The target is a CRISPR-associated protein of the Csx3 family.

Target sequence: MKEDVLFELEEKEKYTILSFRMEKNLVPSALYNLSPPNVNTRKGLILNGRGPIWLYAFLVHFYHPTPFLAVYDPRVGAVVIASHVPEFRPGDVLDIYLGEG

Starting nanobody, numbered sequentially like the target: EVQLVESGGGVVQPGRSLRLSCAASGFPFDLFSMHWVRQAPGKGLEWIGNIRREDKTNYNPSLKSLVTISRDDSTNTLYLQMNSLRAEDTAIYYCARSTIPNSRDISNMRYWGKGTLVTVSS

Structure prediction before any mutation:
Amino acid sequence: MKEDVLFELEEKEKYTILSFRMEKNLVPSALYNLSPPNVNTRKGLILNGRGPIWLYAFLVHFYHPTPFLAVYDPRVGAVVIASHVPEFRPGDVLDIYLGEG
Amino acid sequence: EVQLVESGGGVVQPGRSLRLSCAASGFPFDLFSMHWVRQAPGKGLEWIGNIRREDKTNYNPSLKSLVTISRDDSTNTLYLQMNSLRAEDTAIYYCARSTIPNSRDISNMRYWGKGTLVTVSS
Repeated sequence: MKEDVLFELEEKEKYTILSFRMEKNLVPSALYNLSPPNVNTRKGLILNGRGPIWLYAFLVHFYHPTPFLAVYDPRVGAVVIASHVPEFRPGDVLDIYLGEG
Repeated sequence: EVQLVESGGGVVQPGRSLRLSCAASGFPFDLFSMHWVRQAPGKGLEWIGNIRREDKTNYNPSLKSLVTISRDDSTNTLYLQMNSLRAEDTAIYYCARSTIPNSRDISNMRYWGKGTLVTVSS
């Protein structure tokens, strides 16, 4: 059986990019079996994907233990949502381009 | 905390060149877009240009032929090269970090240095 959400990790020198996509419309019960990948917890994490608001909220909560967590918005950049390190604060926007997608 | 310190200003004769520096600290410099802005005496702020990651630059069209922006991510330093200086280039020159990397809007420049004065005078 295919998974409802497909994840791809790309580890960079100073952060990890977690990209996600869905092949079909996602329903909330997909969270019952969602198993997001492990990430390098010594690096900040950037979420990159199109998805419903509640999927983003779930992923932000799940990955909160990372040094910083950002969400990629192609119109703006990677917006820092949470940080456990003083180099970043919520609202900082990293100059990172990951495409339109 | 974010700190930006400009240097290299001074008195220079018309027609000469000048290179300004901006030392950055308190943030991961290589992950941010950096900007130069100037203010001539009695005038408003004028955006000069920016440099993004991978040395991608954009310039105010009216200044494009006169300036070059560069960065050295290994030393956290931003540079402004100005050539063929004129009296109207007399200004306080600021480096800035914007809240939105692609913005050329001065109101989005959240972090500023104290500026360095350039006076073009014979």

Every structure and effect described here is a computed prediction, not a measurement.

## Trial 1: R97->H

Which way does R97->H, in the binder's CDR3 loop, shift predicted affinity? Sharply downward. R97 forms a salt bridge with the target's D92, whereas the histidine variant has no reliable bound pose. Histidine is shorter and mostly uncharged, so it probably cannot maintain that pairing. The starting nanobody remains the working design.

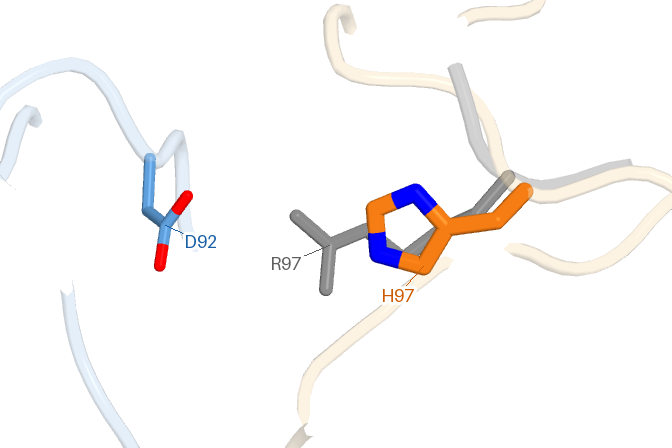
R97->H beside target D92, with the old side chain in gray, the new one in orange and the target in blue. Here and below, any dashes link polar atoms that lie close in one sampled model; the text follows the consensus of the predictions, so the two can differ.

## Trial 2: R52->K

Does R52->K, in CDR2, make the binder less effective? Yes, it is predicted to bind less well. R52 rests against the target's D95 and forms a salt bridge with it. With lysine, the binder cannot be placed with confidence. Since the positive charge survives, arginine's reach or its broad, flat tip may matter too.

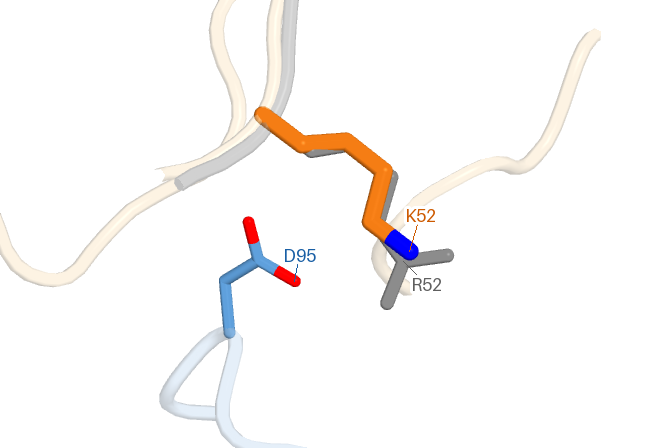
R52->K beside target D95.

## Trial 3: R53->G

Which binds more strongly, the CDR2 variant R53->G or the working design? The working design, by a wide predicted margin. R53 hydrogen-bonds to the target's Y15 and lies against D95, with which it also makes a backbone hydrogen bond. Glycine leaves the pose uncertain, perhaps because it removes the side chain and loosens the loop.

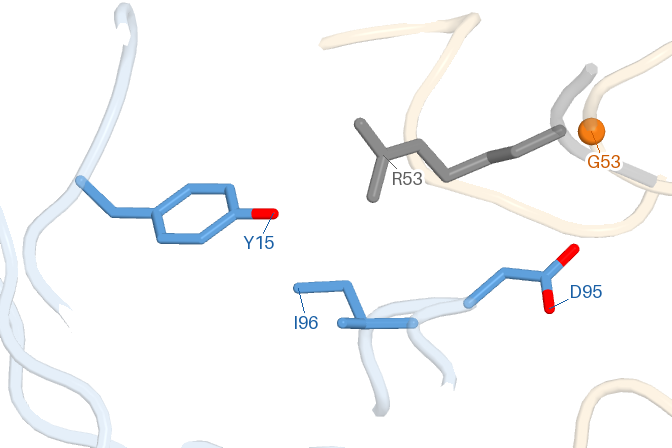
R53->G with target Y15, D95 and I96.

## Trial 4: D30->S

In which direction does D30->S, in CDR1, move affinity? It likely drops. D30 makes a salt bridge with the target's K14, which the neutral serine only grazes. A hydrogen bond appears between the binder's Y111 and the target's R89, but apparently does not make up for the lost charge pair.

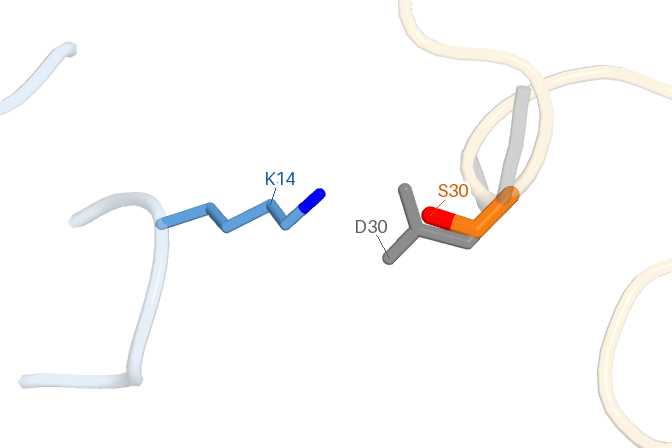
D30->S beside target K14.

## Trial 5: R97->S

Does R97->S weaken the binder's hold on the target? Yes, predicted binding is far weaker. Serine has neither the length nor the charge to replace the salt bridge to target D92, and no dependable pose emerges. Together with the histidine result, this suggests that the bridge is an important anchor.

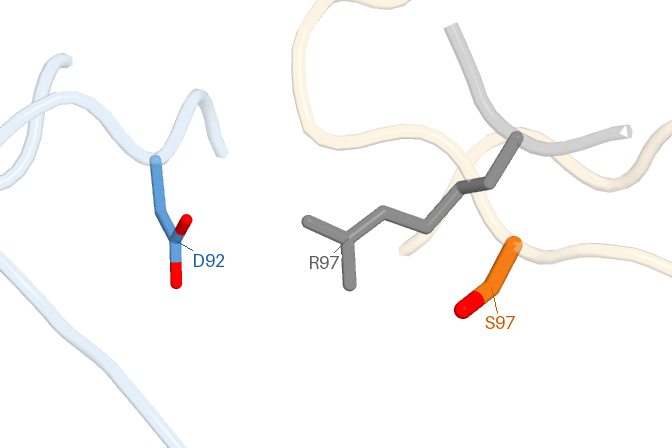
R97->S beside target D92.

## Trial 6: R53->Y

How does R53->Y rank against the working design? The variant is predicted to bind more strongly. Tyrosine gives up the hydrogen bond to the target's Y15, keeps the backbone bond and packing with D95, and adds contact with I96 and Y97. Laying an aromatic ring along these residues seems to be worth more than the lost bond. The working design now carries Y53.

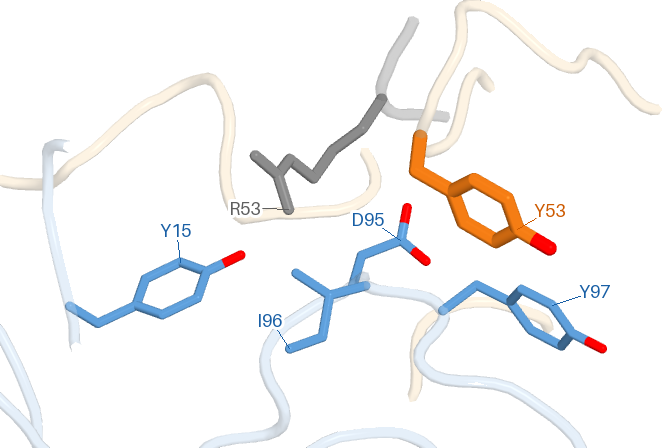
R53->Y among target Y15, D95, I96 and Y97.

## Trial 7: L31->N

Does affinity rise, fall or hold steady with L31->N in CDR1? It is expected to fall. In the working design, L31 leans on the target's Y15, while asparagine sits against L94 instead. The backbone-to-backbone hydrogen bond with target D95 survives, but the binder's neighboring F32 loses its own contact with L94. A polar amide may disturb this largely hydrophobic patch.

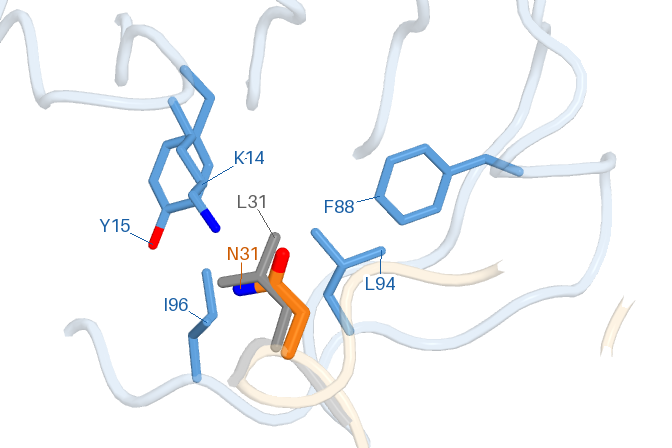
L31->N with target K14, Y15, F88, L94 and I96.

## Trial 8: S33->A

Is the binder less effective with S33->A in CDR1? No, its predicted binding improves. Both serine and alanine sit against the target's D95, so the contacts do not explain the gain. One possibility is that serine's hydroxyl is costly to bury here. A33 joins Y53 in the working design.

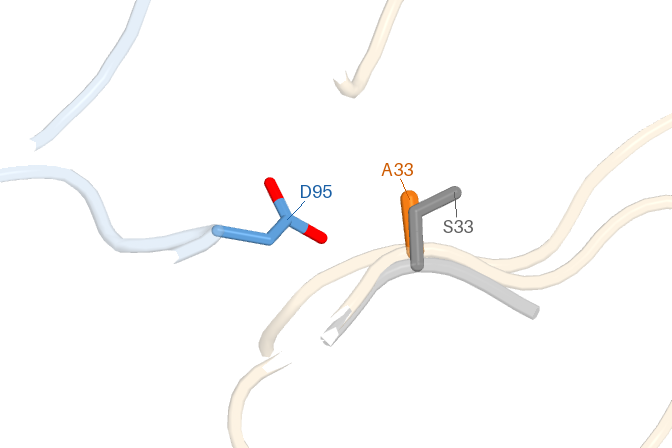
S33->A beside target D95.

## Trial 9: Y53->D

Which holds the target more tightly, Y53->D or the working design? The working design is predicted to be far stronger. Aspartate retains the backbone hydrogen bond to target D95 but loses the ring's packing against D95, I96 and Y97. It also brings a negative charge close to D95, which probably adds repulsion.

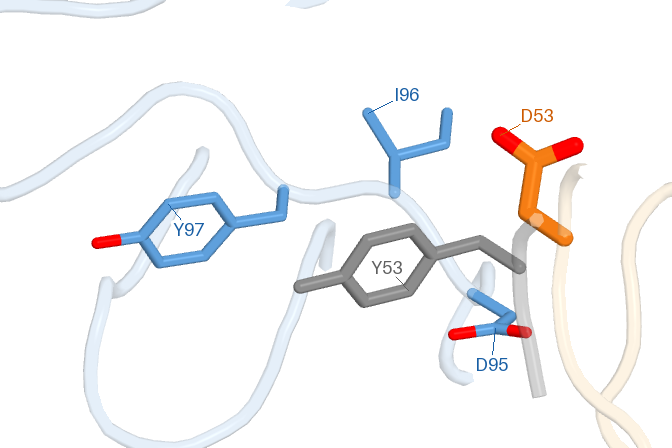
Y53->D with target D95, I96 and Y97.

## Trial 10: R52->Y

Where does R52->Y take predicted affinity? Downward. Arginine's salt bridge and packing with the target's D95 give way to a glancing contact, and the binder's Y53 loses touch with target I96. Although a ring suits position 53, both the lysine and tyrosine results suggest that position 52 needs arginine's combination of charge and shape.

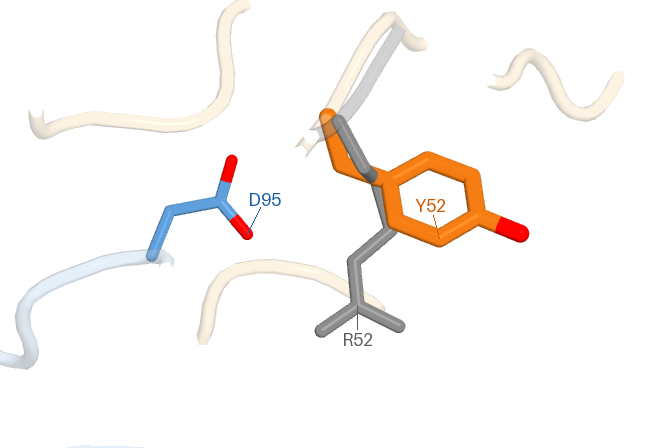
R52->Y beside target D95.

## Trial 11: F32->V

Does F32->V, in CDR1, impair binding? Yes, the predicted loss is large. In the working design, F32 spans the target's F88, D92, V93 and L94, whereas valine merely brushes D95.

The pose also shifts. The binder's P28 trades target E87 for K14, its L31 trades F88 for Y15, its V2 meets E87, and its D30 loses the salt bridge to K14. Valine is hydrophobic too, so the size and shape of the ring appear to be what seats the loop.

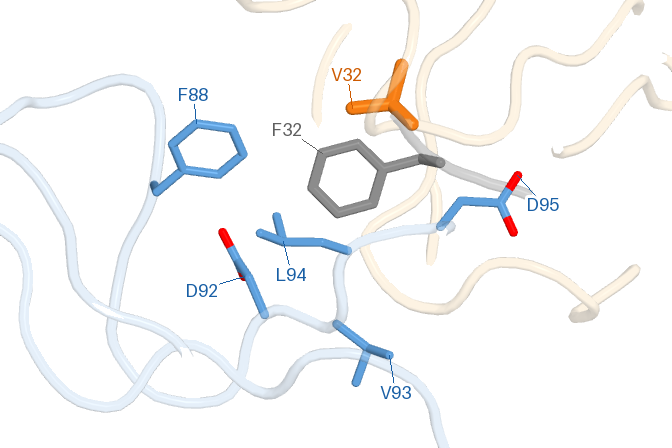
F32->V with target F88, D92, V93, L94 and D95.

## Trial 12: P28->N

Between the CDR1 variant P28->N and the working design, which binds better? The prediction favors the working design. P28 nestles against the target's E87 and F88, while asparagine keeps only F88. Elsewhere, the binder's Y53 loses contact with target I96. Proline's rigid, nonpolar ring may both fit this surface and steady the loop.

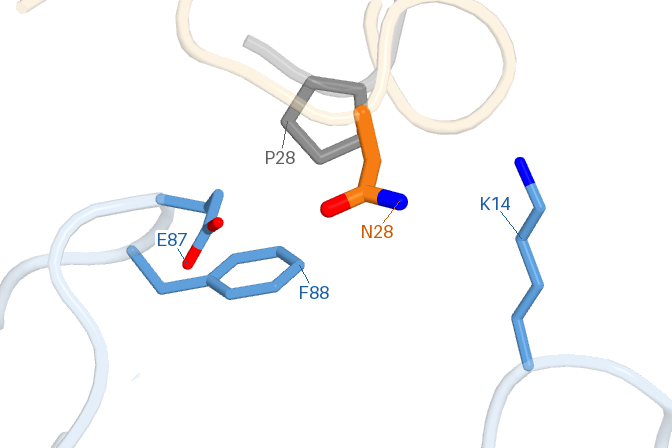
P28->N with target K14, E87 and F88.

## Trial 13: T99->Q

Which way does T99->Q, in CDR3, push affinity? Neither way; it is predicted to stay about the same. Threonine and glutamine both only skim the target's V93, so there seems to be little to lose, and the longer side chain finds no new partner. The working design keeps T99.

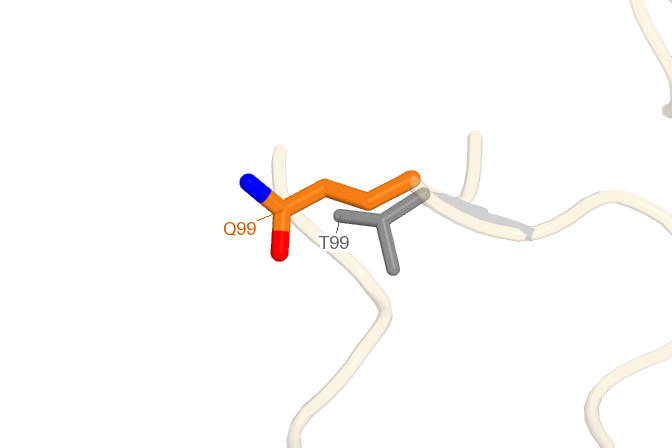
T99->Q, with no target residue near enough to draw.

## Trial 14: P101->W

Does P101->W, in CDR3, leave the binder less able to bind? Yes, far less, according to the prediction. P101 fits against the target's V93 and D95, but the tryptophan variant finds no convincing pose. Its bulky side chain may not fit the space, and losing proline may also change the loop's shape.

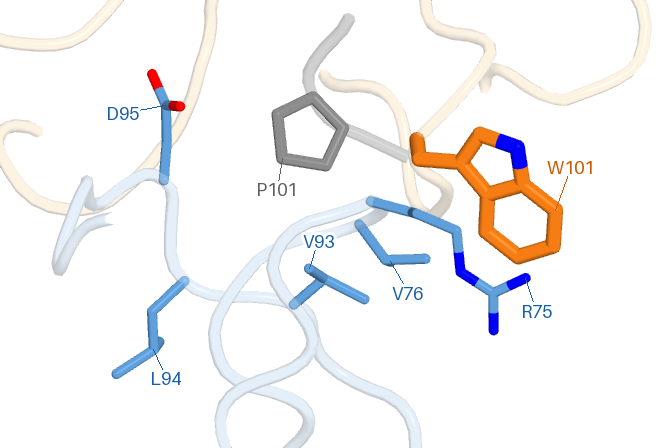
P101->W laid onto the earlier design's pose, with target R75, V76, V93, L94 and D95.

## Trial 15: D55->G

How does D55->G, in CDR2, compare with the working design? They look equivalent in predicted binding. Neither residue makes lasting contact with the target. The binder's L31 picks up a contact with target Y15, but with no evident benefit, so D55 stays.

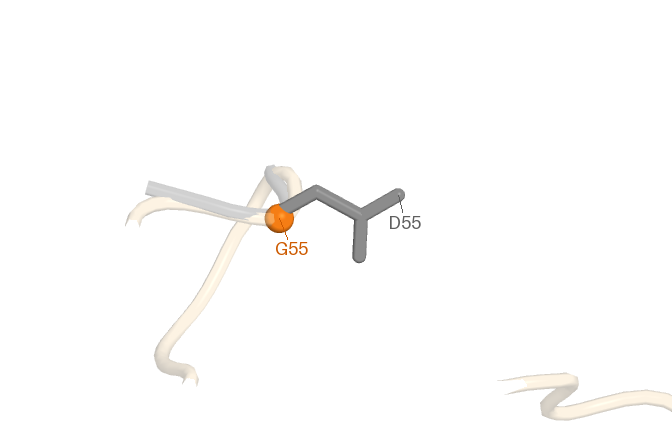
D55->G, with no target residue close enough to show.

## Trial 16: F29->L

What does F29->L, in CDR1, do to affinity? It is predicted to rise. Neither side chain touches the target steadily, but a new salt bridge forms between the binder's framework residue D73 and the target's K14. The effect is presumably indirect, with the smaller leucine letting CDR1 and the nearby framework settle differently. L29 enters the working design.

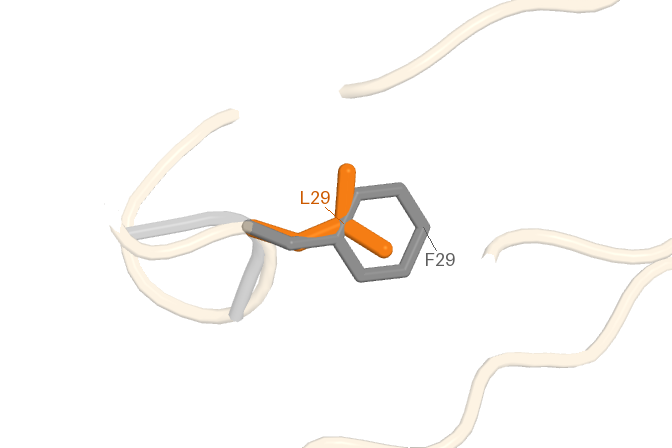
F29->L, with no target residue within drawing range.

## The resulting design

The best design overall combines R53->Y, S33->A and F29->L. It is predicted to bind far better than the starting nanobody, and its interface is modelled with confidence.

Final sequence: EVQLVESGGGVVQPGRSLRLSCAASGFPLDLFAMHWVRQAPGKGLEWIGNIRYEDKTNYNPSLKSLVTISRDDSTNTLYLQMNSLRAEDTAIYYCARSTIPNSRDISNMRYWGKGTLVTVSS

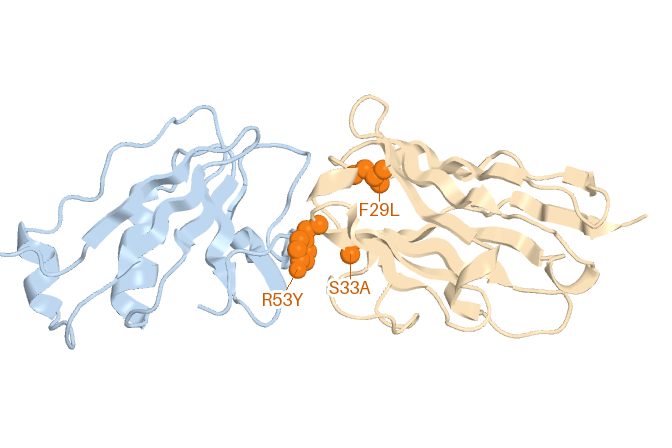
The whole final complex, with the target in pale blue, the binder in pale orange and the side chains changed by F29->L, S33->A and R53->Y as orange spheres.

## What this target wants

The predictions favor a binder that covers the target from D92 to Y97, along with the nearby E87 and F88, and meets its charges with opposite ones. The binder's R97 and R52 pair with target D92 and D95 respectively, while its acidic D30 and D73 both pair with target K14.

Around those pairs, the favored side chains are nonpolar or aromatic. In the binder, that means proline at 28 and 101, leucine at 31, phenylalanine at 32, a small alanine at 33 and tyrosine at 53, with leucine at 29 apparently helping from behind the interface. Positions 55 and 99 each tolerate the one swap tried.

The predictions argue against replacing the arginine at 52 or 97, removing the charge at 30, putting a polar amide at 28 or 31, shrinking the side chain at 32, placing glycine or an acid at 53, or crowding position 101 with a bulky ring.